Designing an antibody Fv against a DUF493 domain-containing protein

The target was a DUF493 domain-containing protein from Bacteroidota, or possibly one domain of it. The site spanned helices, strands and loops, combining hydrophobic surface with a polar, partly basic region.

Target sequence: MEPSQFRDLLNENNAWPSVYMFKFICPSDASTIAEVKGLFQGEISDLVMRDSSNGNYVSITIKTRVHDAGEVITYYEKASHIKGLMAL

Starting antibody Fv: VH: QVQLVQSGAEVKKPGASVKVSCKASGYTFFLGPIHWVRQAPGQGLEWMGWISPYNGYTNYTQMFQGRVTMTRDTSISTAYMEVSRLRSDDTAVYYCARQSEGLDRFLVLAVWGKGTTVTVSS VL: QSALTQPPSASGSPGQSVTISCTGTSSDVGLYDDVSWYQQHPGKAPKLMIYEVSIRPSGVPDRFSGSKSGNTASLTVSGLQAEDEADYYCSSDAGDMTMVFGGGTKLTVL

The predicted pose of the binder on its target:
Amino acid sequence: MEPSQFRDLLNENNAWPSVYMFKFICPSDASTIAEVKGLFQGEISDLVMRDSSNGNYVSITIKTRVHDAGEVITYYEKASHIKGLMAL
Amino acid sequence: QVQLVQSGAEVKKPGASVKVSCKASGYTFFLGPIHWVRQAPGQGLEWMGWISPYNGYTNYTQMFQGRVTMTRDTSISTAYMEVSRLRSDDTAVYYCARQSEGLDRFLVLAVWGKGTTVTVSS
Amino acid sequence: QSALTQPPSASGSPGQSVTISCTGTSSDVGLYDDVSWYQQHPGKAPKLMIYEVSIRPSGVPDRFSGSKSGNTASLTVSGLQAEDEADYYCSSDAGDMTMVFGGGTKLTVL
């Protein structure tokens, strides 16, 4: 992920500060789900979870207030270290 | 509007490789996998796999394990699909496709490229 | 890997309704609402018509509808028009973050 390219796209499509919606797919195990939620430590304004069709994966939608594109990129960068996580 | 623009037609000999590109325009190239689907002449749609531009993770159907490599270049918003050791039965139209923005159903292919025709002949 | 079975062809006259079936197993069709339908005109890319069994994306006419019963999903095209003549494919989640298409149904408008 090229940070400057993504930052430009974020700035073109958003006004800051705003509520940004993150969507992830990860393995449906409690420790991984907790790790994802933990990245947002009390900043979550909305959270929706949905199981995959066979139950092995979970979709996690998190809305949180962010102050700029850099904060969005930082969340994605931190999330990239979680095993089996895909961002949508 | 998100658009997927694919590279042009290719003619290859058996044993060669082909690499098809899929350039995304619009907001969120980095988010959500890009799928590859092929269609041999007169045949149905065949799902090949996906690549996540976010982290480079791939998932291939078992039939294509070992011959397909999917990659991406995030600096130019482009995904690639390469088939090696081509056979005549790899002749097909190859599509890239993805989910619509904001949908958490990544296996729902709302956006499609126009397809790249690959012809494998001796 | 599960296979989705569609009739190879279907037909109807203008103004009629036609239903195309997509039969799978409990794991791909029956238990979960993960069936999508695609329309493909000759020489064109597929177009998403229905997802999650019955949801129409924006821009798809309401004469296209989807449903399921047991392990069979159905696409119904009412008020059939000439431009509806196309191939139709169902798809489903095939497990392990993979998907599968049905074999396709050629719809002819008589």
């Amino acid at each position: 992920m090229e940070p400057s390219q993504f930052r430009d796209l974020l700035n073109e499509n958003n006004a800051w500060p705003s509520v940004y919606m993150f969507k992830f797919i990860c393995p449906s195990d409690a420790s991984t789900i907790a790790e994802v939620k933990g990245l947002f430590q009390g900043e979550i304004s909305d959270l929706v979870m949905r199981d995959s069709s066979n139950g092995n994966y979970v979709s996690i939608t998190i809305k949180t207030r962010v102050h700029d594109a850099g904060e969005v990129i930082t969340y994605y960068e931190k999330a990239s270290h979680i095993k089996g996580l895909m961002a949508l | 509007q998100v658009q997927l623009v694919q590279s042009g037609a290719e003619v290859k000999k058996p044993g060669a490789s082909v690499k098809v590109s899929c350039k995304a325009s619009g907001y969120t190239f980095f988010l959500g996998p890009i799928h590859w689907v092929r269609q041999a002449p007169g045949q149905g749609l065949e799902w090949m796999g996906w690549i996540s531009p976010y982290n480079g993770y791939t998932n291939y159907t078992q039939m294509f394990q070992g011959r397909v490599t999917m990659t991406r270049d995030t600096s130019i918003s482009t995904a690639y699909m390469e088939v090696s050791r081509l056979r005549s039965d790899d002749t097909a139209v190859y599509y890239c496709a993805r989910q619509s923005e904001g949908l958490d159903r990544f296996l729902v292919l709302a956006v499609w490229g126009k397809g790249t025709t690959v012809t494998v002949s001796s | 890997q599960s296979a989705l079975t569609q009739p190879p062809s279907a037909s109807g006259s203008p103004g009629q309704s036609v239903t195309i079936s997509c039969t799978g197993t409990s794991s791909d069709v029956g238990l979960y609402d993960d069936v999508s339908w695609y329309q493909q005109h000759p020489g064109k890319a597929p177009k998403l018509m229905i997802y999650e069994v019955s949801i129409r994306p924006s821009g798809v006419p309401d004469r296209f509808s989807g449903s399921k019963s047991g392990n069979t999903a159905s696409l119904t095209v009412s008020g059939l028009q000439a431009e509806d003549e196309a191939d139709y494919y169902c798809s489903s989640d095939a497990g392990d973050m993979t998907m599968v298409f049905g074999g396709g149904t050629k719809l002819t408008v008589l």

Residues are numbered sequentially along each chain, not by an antibody convention. All structures and outcomes below were predicted by a model rather than measured, and real binding may differ.

At the start, heavy-chain F30, L31 and Y54 lay against a patch formed by target M1, F6, Y76, S80, A87 and L88, while heavy-chain P33, W50 and F106 gathered around target M86. Heavy-chain D104 formed a salt bridge with target R50, and the light chain met the target loop at S53 and N54. Each round mutated the best design so far, called the reference, and was compared with it.

1. Heavy-chain L31Y + light-chain Y32N + light-chain D96Y made the modelled interaction far weaker and were discarded. Heavy-chain L31 had rested against target Y76, A87 and L88, and light-chain Y32 had hydrogen-bonded to the target S53 backbone, while light-chain D96 was peripheral. The variant could not be placed reliably, so crowding by a new tyrosine and loss of the loop contact were both only possibilities.

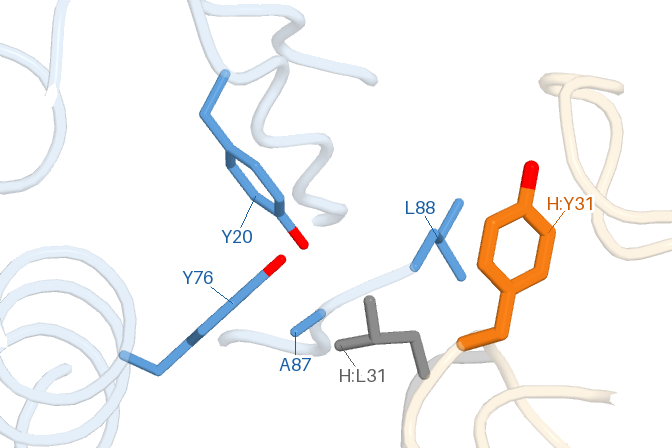
Heavy-chain L31Y is overlaid on the reference pose, with the old side chain gray, the new one orange, and target Y20, Y76, A87 and L88 blue. These views use one predicted model apiece and draw its polar contacts as dashes; the text follows the consensus of the predictions, so the two can differ.

2. Heavy-chain L31M left the modelled interaction essentially unchanged, and the reference stayed. Methionine kept the leucine's contacts with target Y76 and L88 and exchanged target A87 for F6. The patch appeared to accept a flexible hydrophobic side chain of similar size.

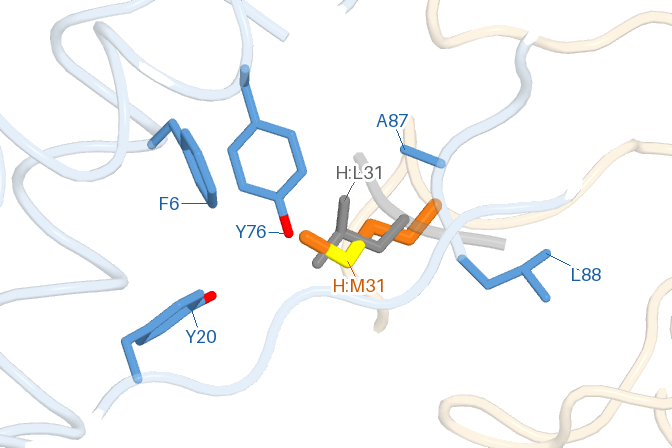
Heavy-chain L31M is shown with target F6, Y20, Y76, A87 and L88.

3. With heavy-chain Y54E + F106Y, the modelled interaction became much weaker, and neither was kept. Heavy-chain Y54 had packed against target Y76 and S80 and hydrogen-bonded to their backbones, while heavy-chain F106 had covered target I25, M86 and L88. No dependable pose emerged. Both mutations added polarity at largely hydrophobic surfaces, a plausible cost that could not be divided between them.

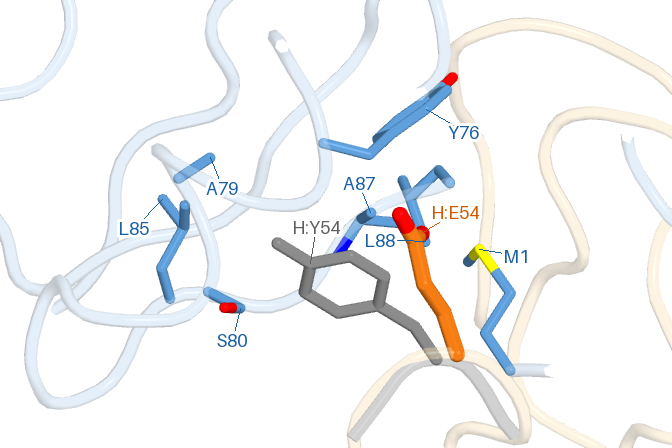
Heavy-chain Y54E is overlaid on the reference pose near target Y76, S80 and A87.

4. Heavy-chain L31I + D104N greatly weakened the modelled interaction and were dropped. Isoleucine moved a branch closer to the backbone at the position facing target Y76 and L88, and asparagine removed the charge paired with target R50. The variant's placement was uncertain, and this round alone could not separate shape from charge.

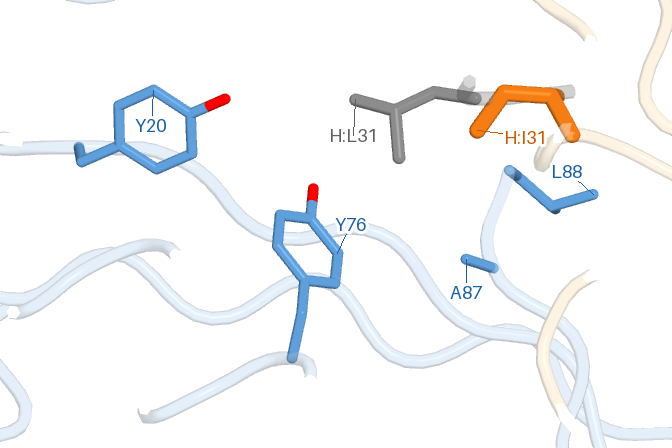
Heavy-chain L31I appears with target Y20, Y76, A87 and L88.

5. Heavy-chain D104N alone also gave a far weaker modelled interaction, so aspartate was retained. It had formed the salt bridge with target R50, hydrogen-bonded to target S59 and touched target K23; the variant had no reliable pose. Asparagine has nearly the same shape and can still form hydrogen bonds, which suggested that this basic region needed the negative charge.

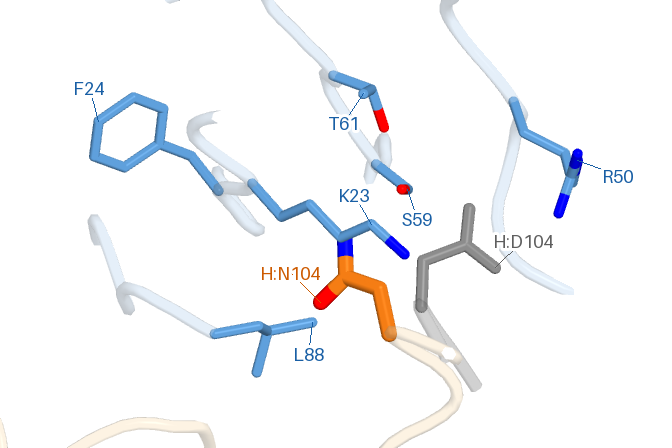
Heavy-chain D104N is overlaid on the reference pose near target K23, R50 and S59.

6. Heavy-chain Y57E strengthened the modelled interaction and entered the reference. The tyrosine had touched target G84, whereas the glutamate found no steady partner. Elsewhere, heavy-chain R105 gained a hydrogen bond to the target D51 backbone and heavy-chain D104 packed against target S59, but hydrogen bonds to the backbones of target L85 and A87 disappeared. These mixed changes did not clearly explain the gain.

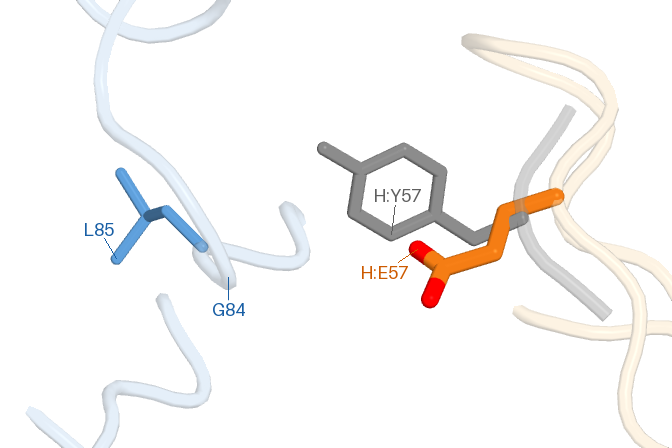
Heavy-chain Y57E is shown beside target G84 and L85.

7. After heavy-chain F106L, the modelled interaction was about as strong as before, and phenylalanine stayed. Its ring had reached target I25, Y57 and M86, while leucine reached only I25. Light-chain hydrogen bonds also rearranged around target S53 and N54, perhaps offsetting the reduced packing.

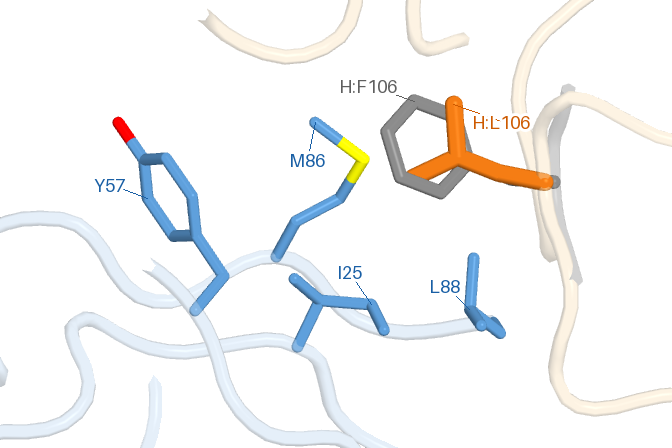
Heavy-chain F106L is drawn with target I25, Y57, M86 and L88.

8. Heavy-chain D104F + F106W weakened the modelled interaction sharply and were rejected. The first removed the carboxylate that engaged target R50 and S59, and the second enlarged the ring facing target I25 and M86. No trustworthy pose was found. In light of round 5, the lost charge could have sufficed, leaving the tryptophan's effect unknown.

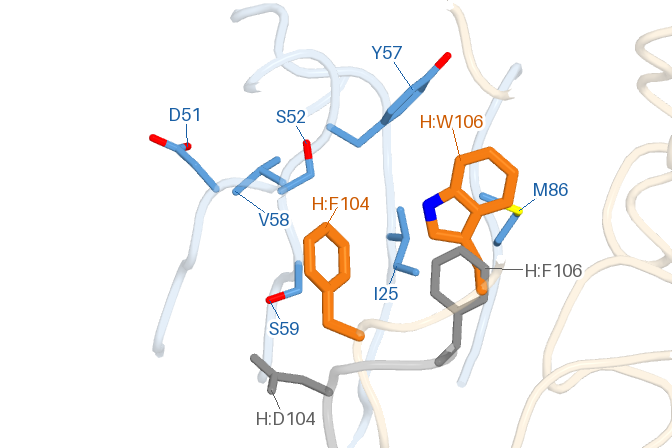
Heavy-chain D104F + F106W appear with target I25, Y57, S59 and M86.

9. With heavy-chain F30I, the modelled interaction got weaker, and the reference stood. Phenylalanine had spanned target M1, F6 and L9, but isoleucine touched only F6. The smaller, branched side chain probably lacked the reach to cover this N-terminal surface.

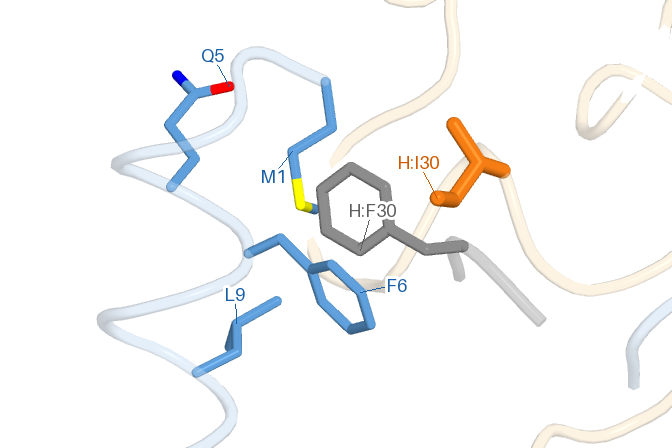
Heavy-chain F30I is shown with target M1, Q5, F6 and L9.

10. Heavy-chain L103S produced a stronger modelled interaction and was carried forward. Both leucine and serine merely grazed target K23 and L88. Heavy-chain T74 gained a hydrogen bond to the target E2 backbone, while heavy-chain R105 lost its bond to target D51. Direct contacts offered little explanation, although serine may have altered the conformational preferences of CDR-H3.

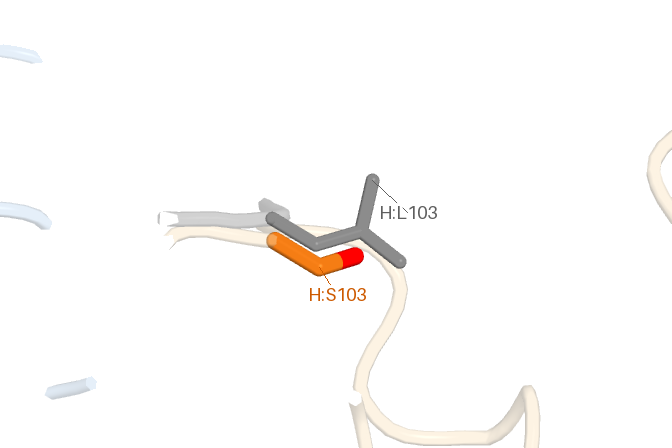
Heavy-chain L103S is shown with no target residue near enough to draw.

11. Heavy-chain F30V + heavy-chain L31K + light-chain D93T left the modelled interaction far weaker and were discarded. The heavy-chain pair had covered target M1, F6, L9, Y76 and L88, and light-chain D93 had hydrogen-bonded to target S53, N54 and Y57. The variant could not be positioned with confidence. Losing the ring echoed round 9, and burying a lysine is usually costly, but no mutation was isolated.

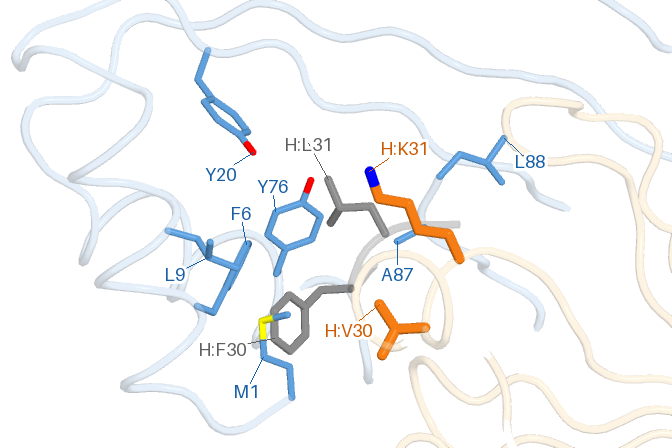
Heavy-chain F30V + L31K appear with target M1, F6, L9, Y76 and L88.

12. Light-chain I55K made no appreciable difference to the modelled interaction and was not adopted. Isoleucine had no persistent target contact, while lysine brought a positive charge near target R50. The hydrogen bond from heavy-chain T74 to target E2 was also lost. Any repulsion seemed small, perhaps because solvent screened it.

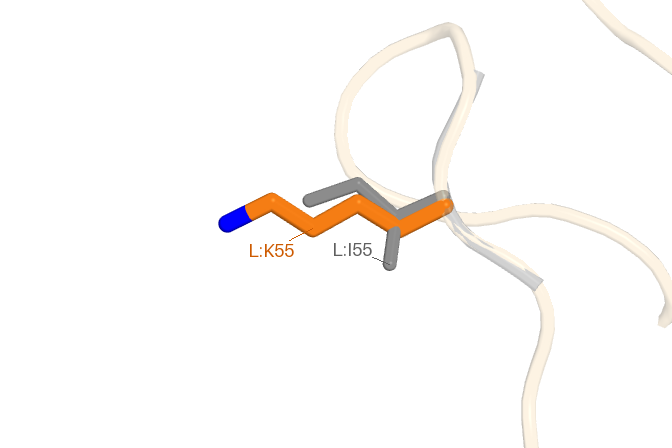
Light-chain I55K appears with no target residue within drawing range.

13. Under heavy-chain Y54F + light-chain D93A + light-chain G95K, the modelled interaction held level, so the reference remained. Phenylalanine gave up the hydroxyl's bonds to the target Y76 and S80 backbones but added packing against target A79 and L85. Light-chain A93 lost the aspartate's hydrogen bonds, and light-chain K95 found no stable partner. Either those bonds mattered little or new packing compensated for them.

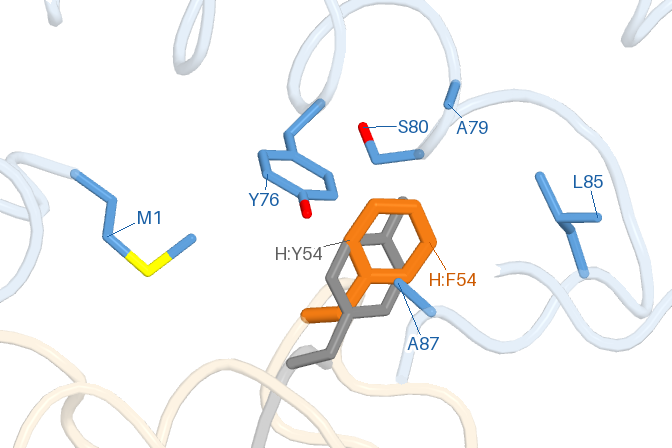
Heavy-chain Y54F is drawn with target Y76, A79, S80, L85 and A87.

14. Heavy-chain T28V + S52N made the modelled interaction stronger, and both joined the reference. Where threonine had made no lasting contact, valine met target F6, L9 and L10, a hydrophobic helix face suited to a methyl in place of a hydroxyl. Asparagine settled against target M86, which serine had only brushed, and heavy-chain G32 regained its backbone hydrogen bond with target A87. Either mutation could have contributed.

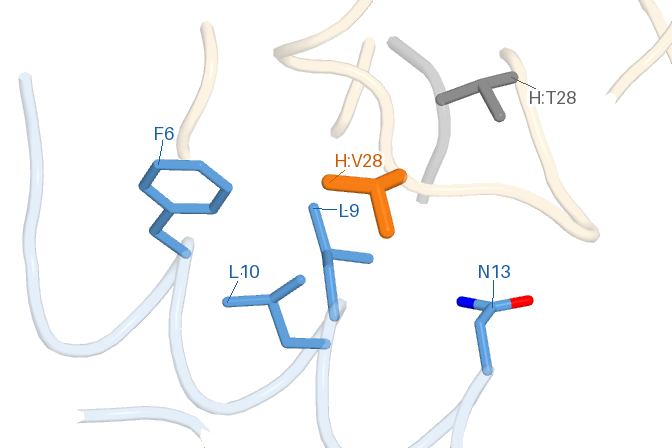
Heavy-chain T28V is shown with target F6, L9, L10 and N13.

15. With heavy-chain L31M + Y54F + E101I, the modelled interaction grew stronger, and all three were kept. Methionine added target A87 to the leucine's contacts with F6, Y76 and L88. Phenylalanine lay against target Y76, A79, S80, L85 and A87, where tyrosine had touched M1, F6 and S80. Neither residue at heavy-chain position 101 contacted the target steadily. Since L31M and Y54F had appeared in neutral rounds, the gain might have reflected their combination, the changed background or an indirect effect of E101I.

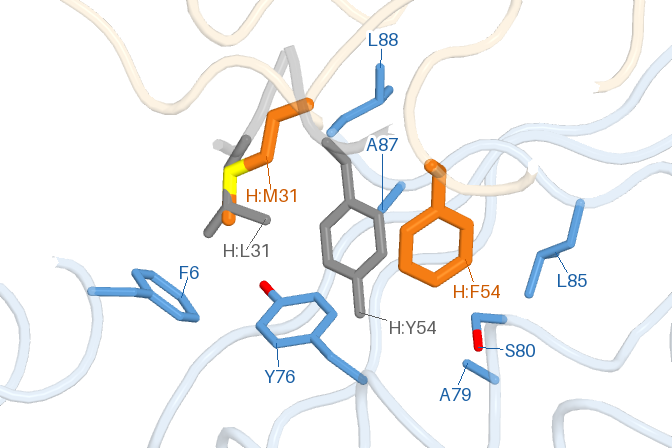
Heavy-chain L31M + Y54F appear with target F6, Y76, A79, S80, L85, A87 and L88.

16. Light-chain Y32Q left the modelled interaction much as it was and was not retained. Glutamine lay against target S53 and N54 just as tyrosine had, suggesting that this polar loop did not require an aromatic partner.

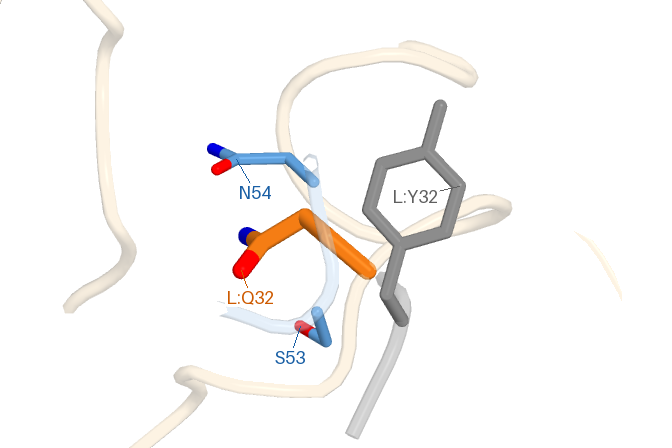
Light-chain Y32Q is shown beside target S53 and N54.

17. Heavy-chain F30Y + heavy-chain F106L + light-chain Y32R yielded a much weaker modelled interaction and were dropped. Heavy-chain F30 had packed against target F6, Y76 and A87, but tyrosine only skimmed target M1 and A87. Leucine preserved the contacts with target I25, Y57 and M86, while arginine kept target N54 and lost S53. Because F106L had been tolerated earlier, the added hydroxyl or the arginine seemed the likelier cause.

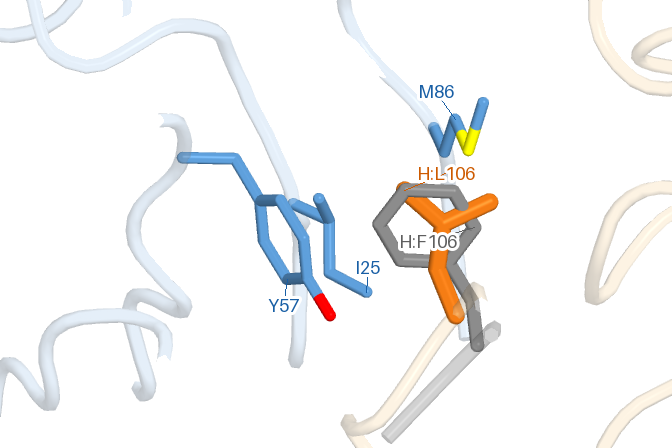
Heavy-chain F106L appears with target I25, Y57 and M86.

18. After light-chain D34S + E52P, the modelled interaction was far weaker, and the reference was unchanged. Light-chain E52 had formed a salt bridge with target R50, whereas light-chain D34 only brushed target S53 and N54. Neither replacement held a target contact, and heavy-chain G102 lost its backbone hydrogen bond to target K23. Lost negative charge or backbone distortion by proline could have been responsible.

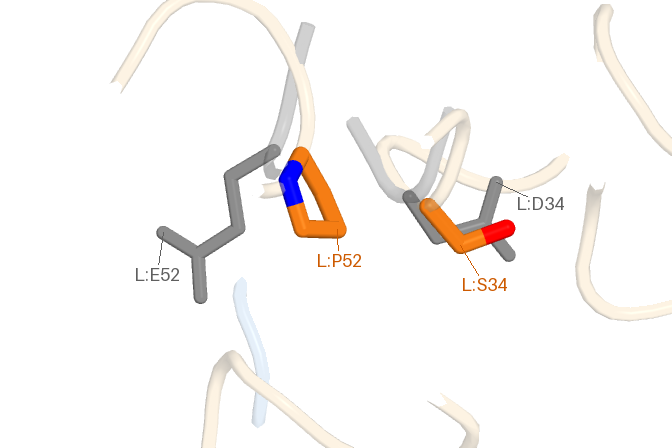
Light-chain D34S + E52P are shown with the old binder overlaid on the new pose and no target residue near enough to draw.

The best design was the one from round 15, carrying heavy-chain T28V + L31M + S52N + Y54F + Y57E + E101I + L103S. Its modelled interaction was far stronger than at the start, and its interface was confidently predicted.

Final sequence: VH: QVQLVQSGAEVKKPGASVKVSCKASGYVFFMGPIHWVRQAPGQGLEWMGWINPFNGETNYTQMFQGRVTMTRDTSISTAYMEVSRLRSDDTAVYYCARQSIGSDRFLVLAVWGKGTTVTVSS VL: QSALTQPPSASGSPGQSVTISCTGTSSDVGLYDDVSWYQQHPGKAPKLMIYEVSIRPSGVPDRFSGSKSGNTASLTVSGLQAEDEADYYCSSDAGDMTMVFGGGTKLTVL

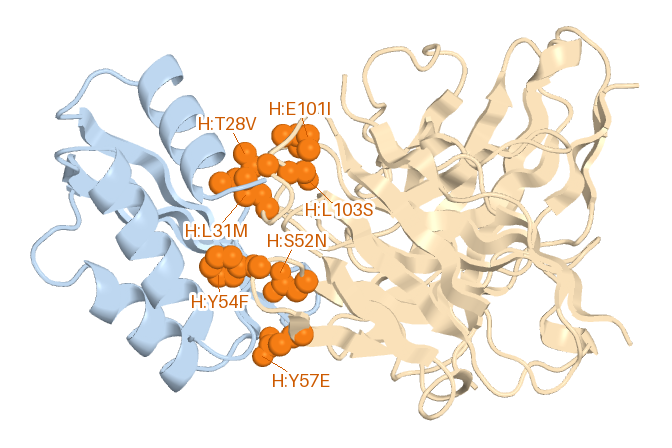
The whole final complex is shown with the target pale blue, the binder pale orange and side chains that differ from the start as orange spheres.

The predictions favored broad hydrophobic coverage of target F6, Y76 and the C-terminal residues. The best design supplied it with valine at heavy-chain position 28, phenylalanine at 30 and 54, and methionine at 31, where leucine also served. Heavy-chain P33, W50, N52 and F106 surrounded target M86, and heavy-chain G32, N52 and N55 hydrogen-bonded to the neighboring target backbone. Heavy-chain position 106 suited a hydrophobic side chain, with leucine tolerated as a single mutation.

At target R50, the predictions favored negative charge, most clearly aspartate at heavy-chain 104 and possibly glutamate at light-chain 52. The target S53 and N54 loop seemed more permissive, accepting tyrosine or glutamine at light-chain 32. The clearest changes to avoid were neutralizing heavy-chain D104 and trading the heavy-chain F30 ring for a smaller branched residue. Charge at heavy-chain 31 or 54, tyrosine at heavy-chain 30 or 31, and proline at light-chain 52 also looked risky, although that evidence came only from combined mutations.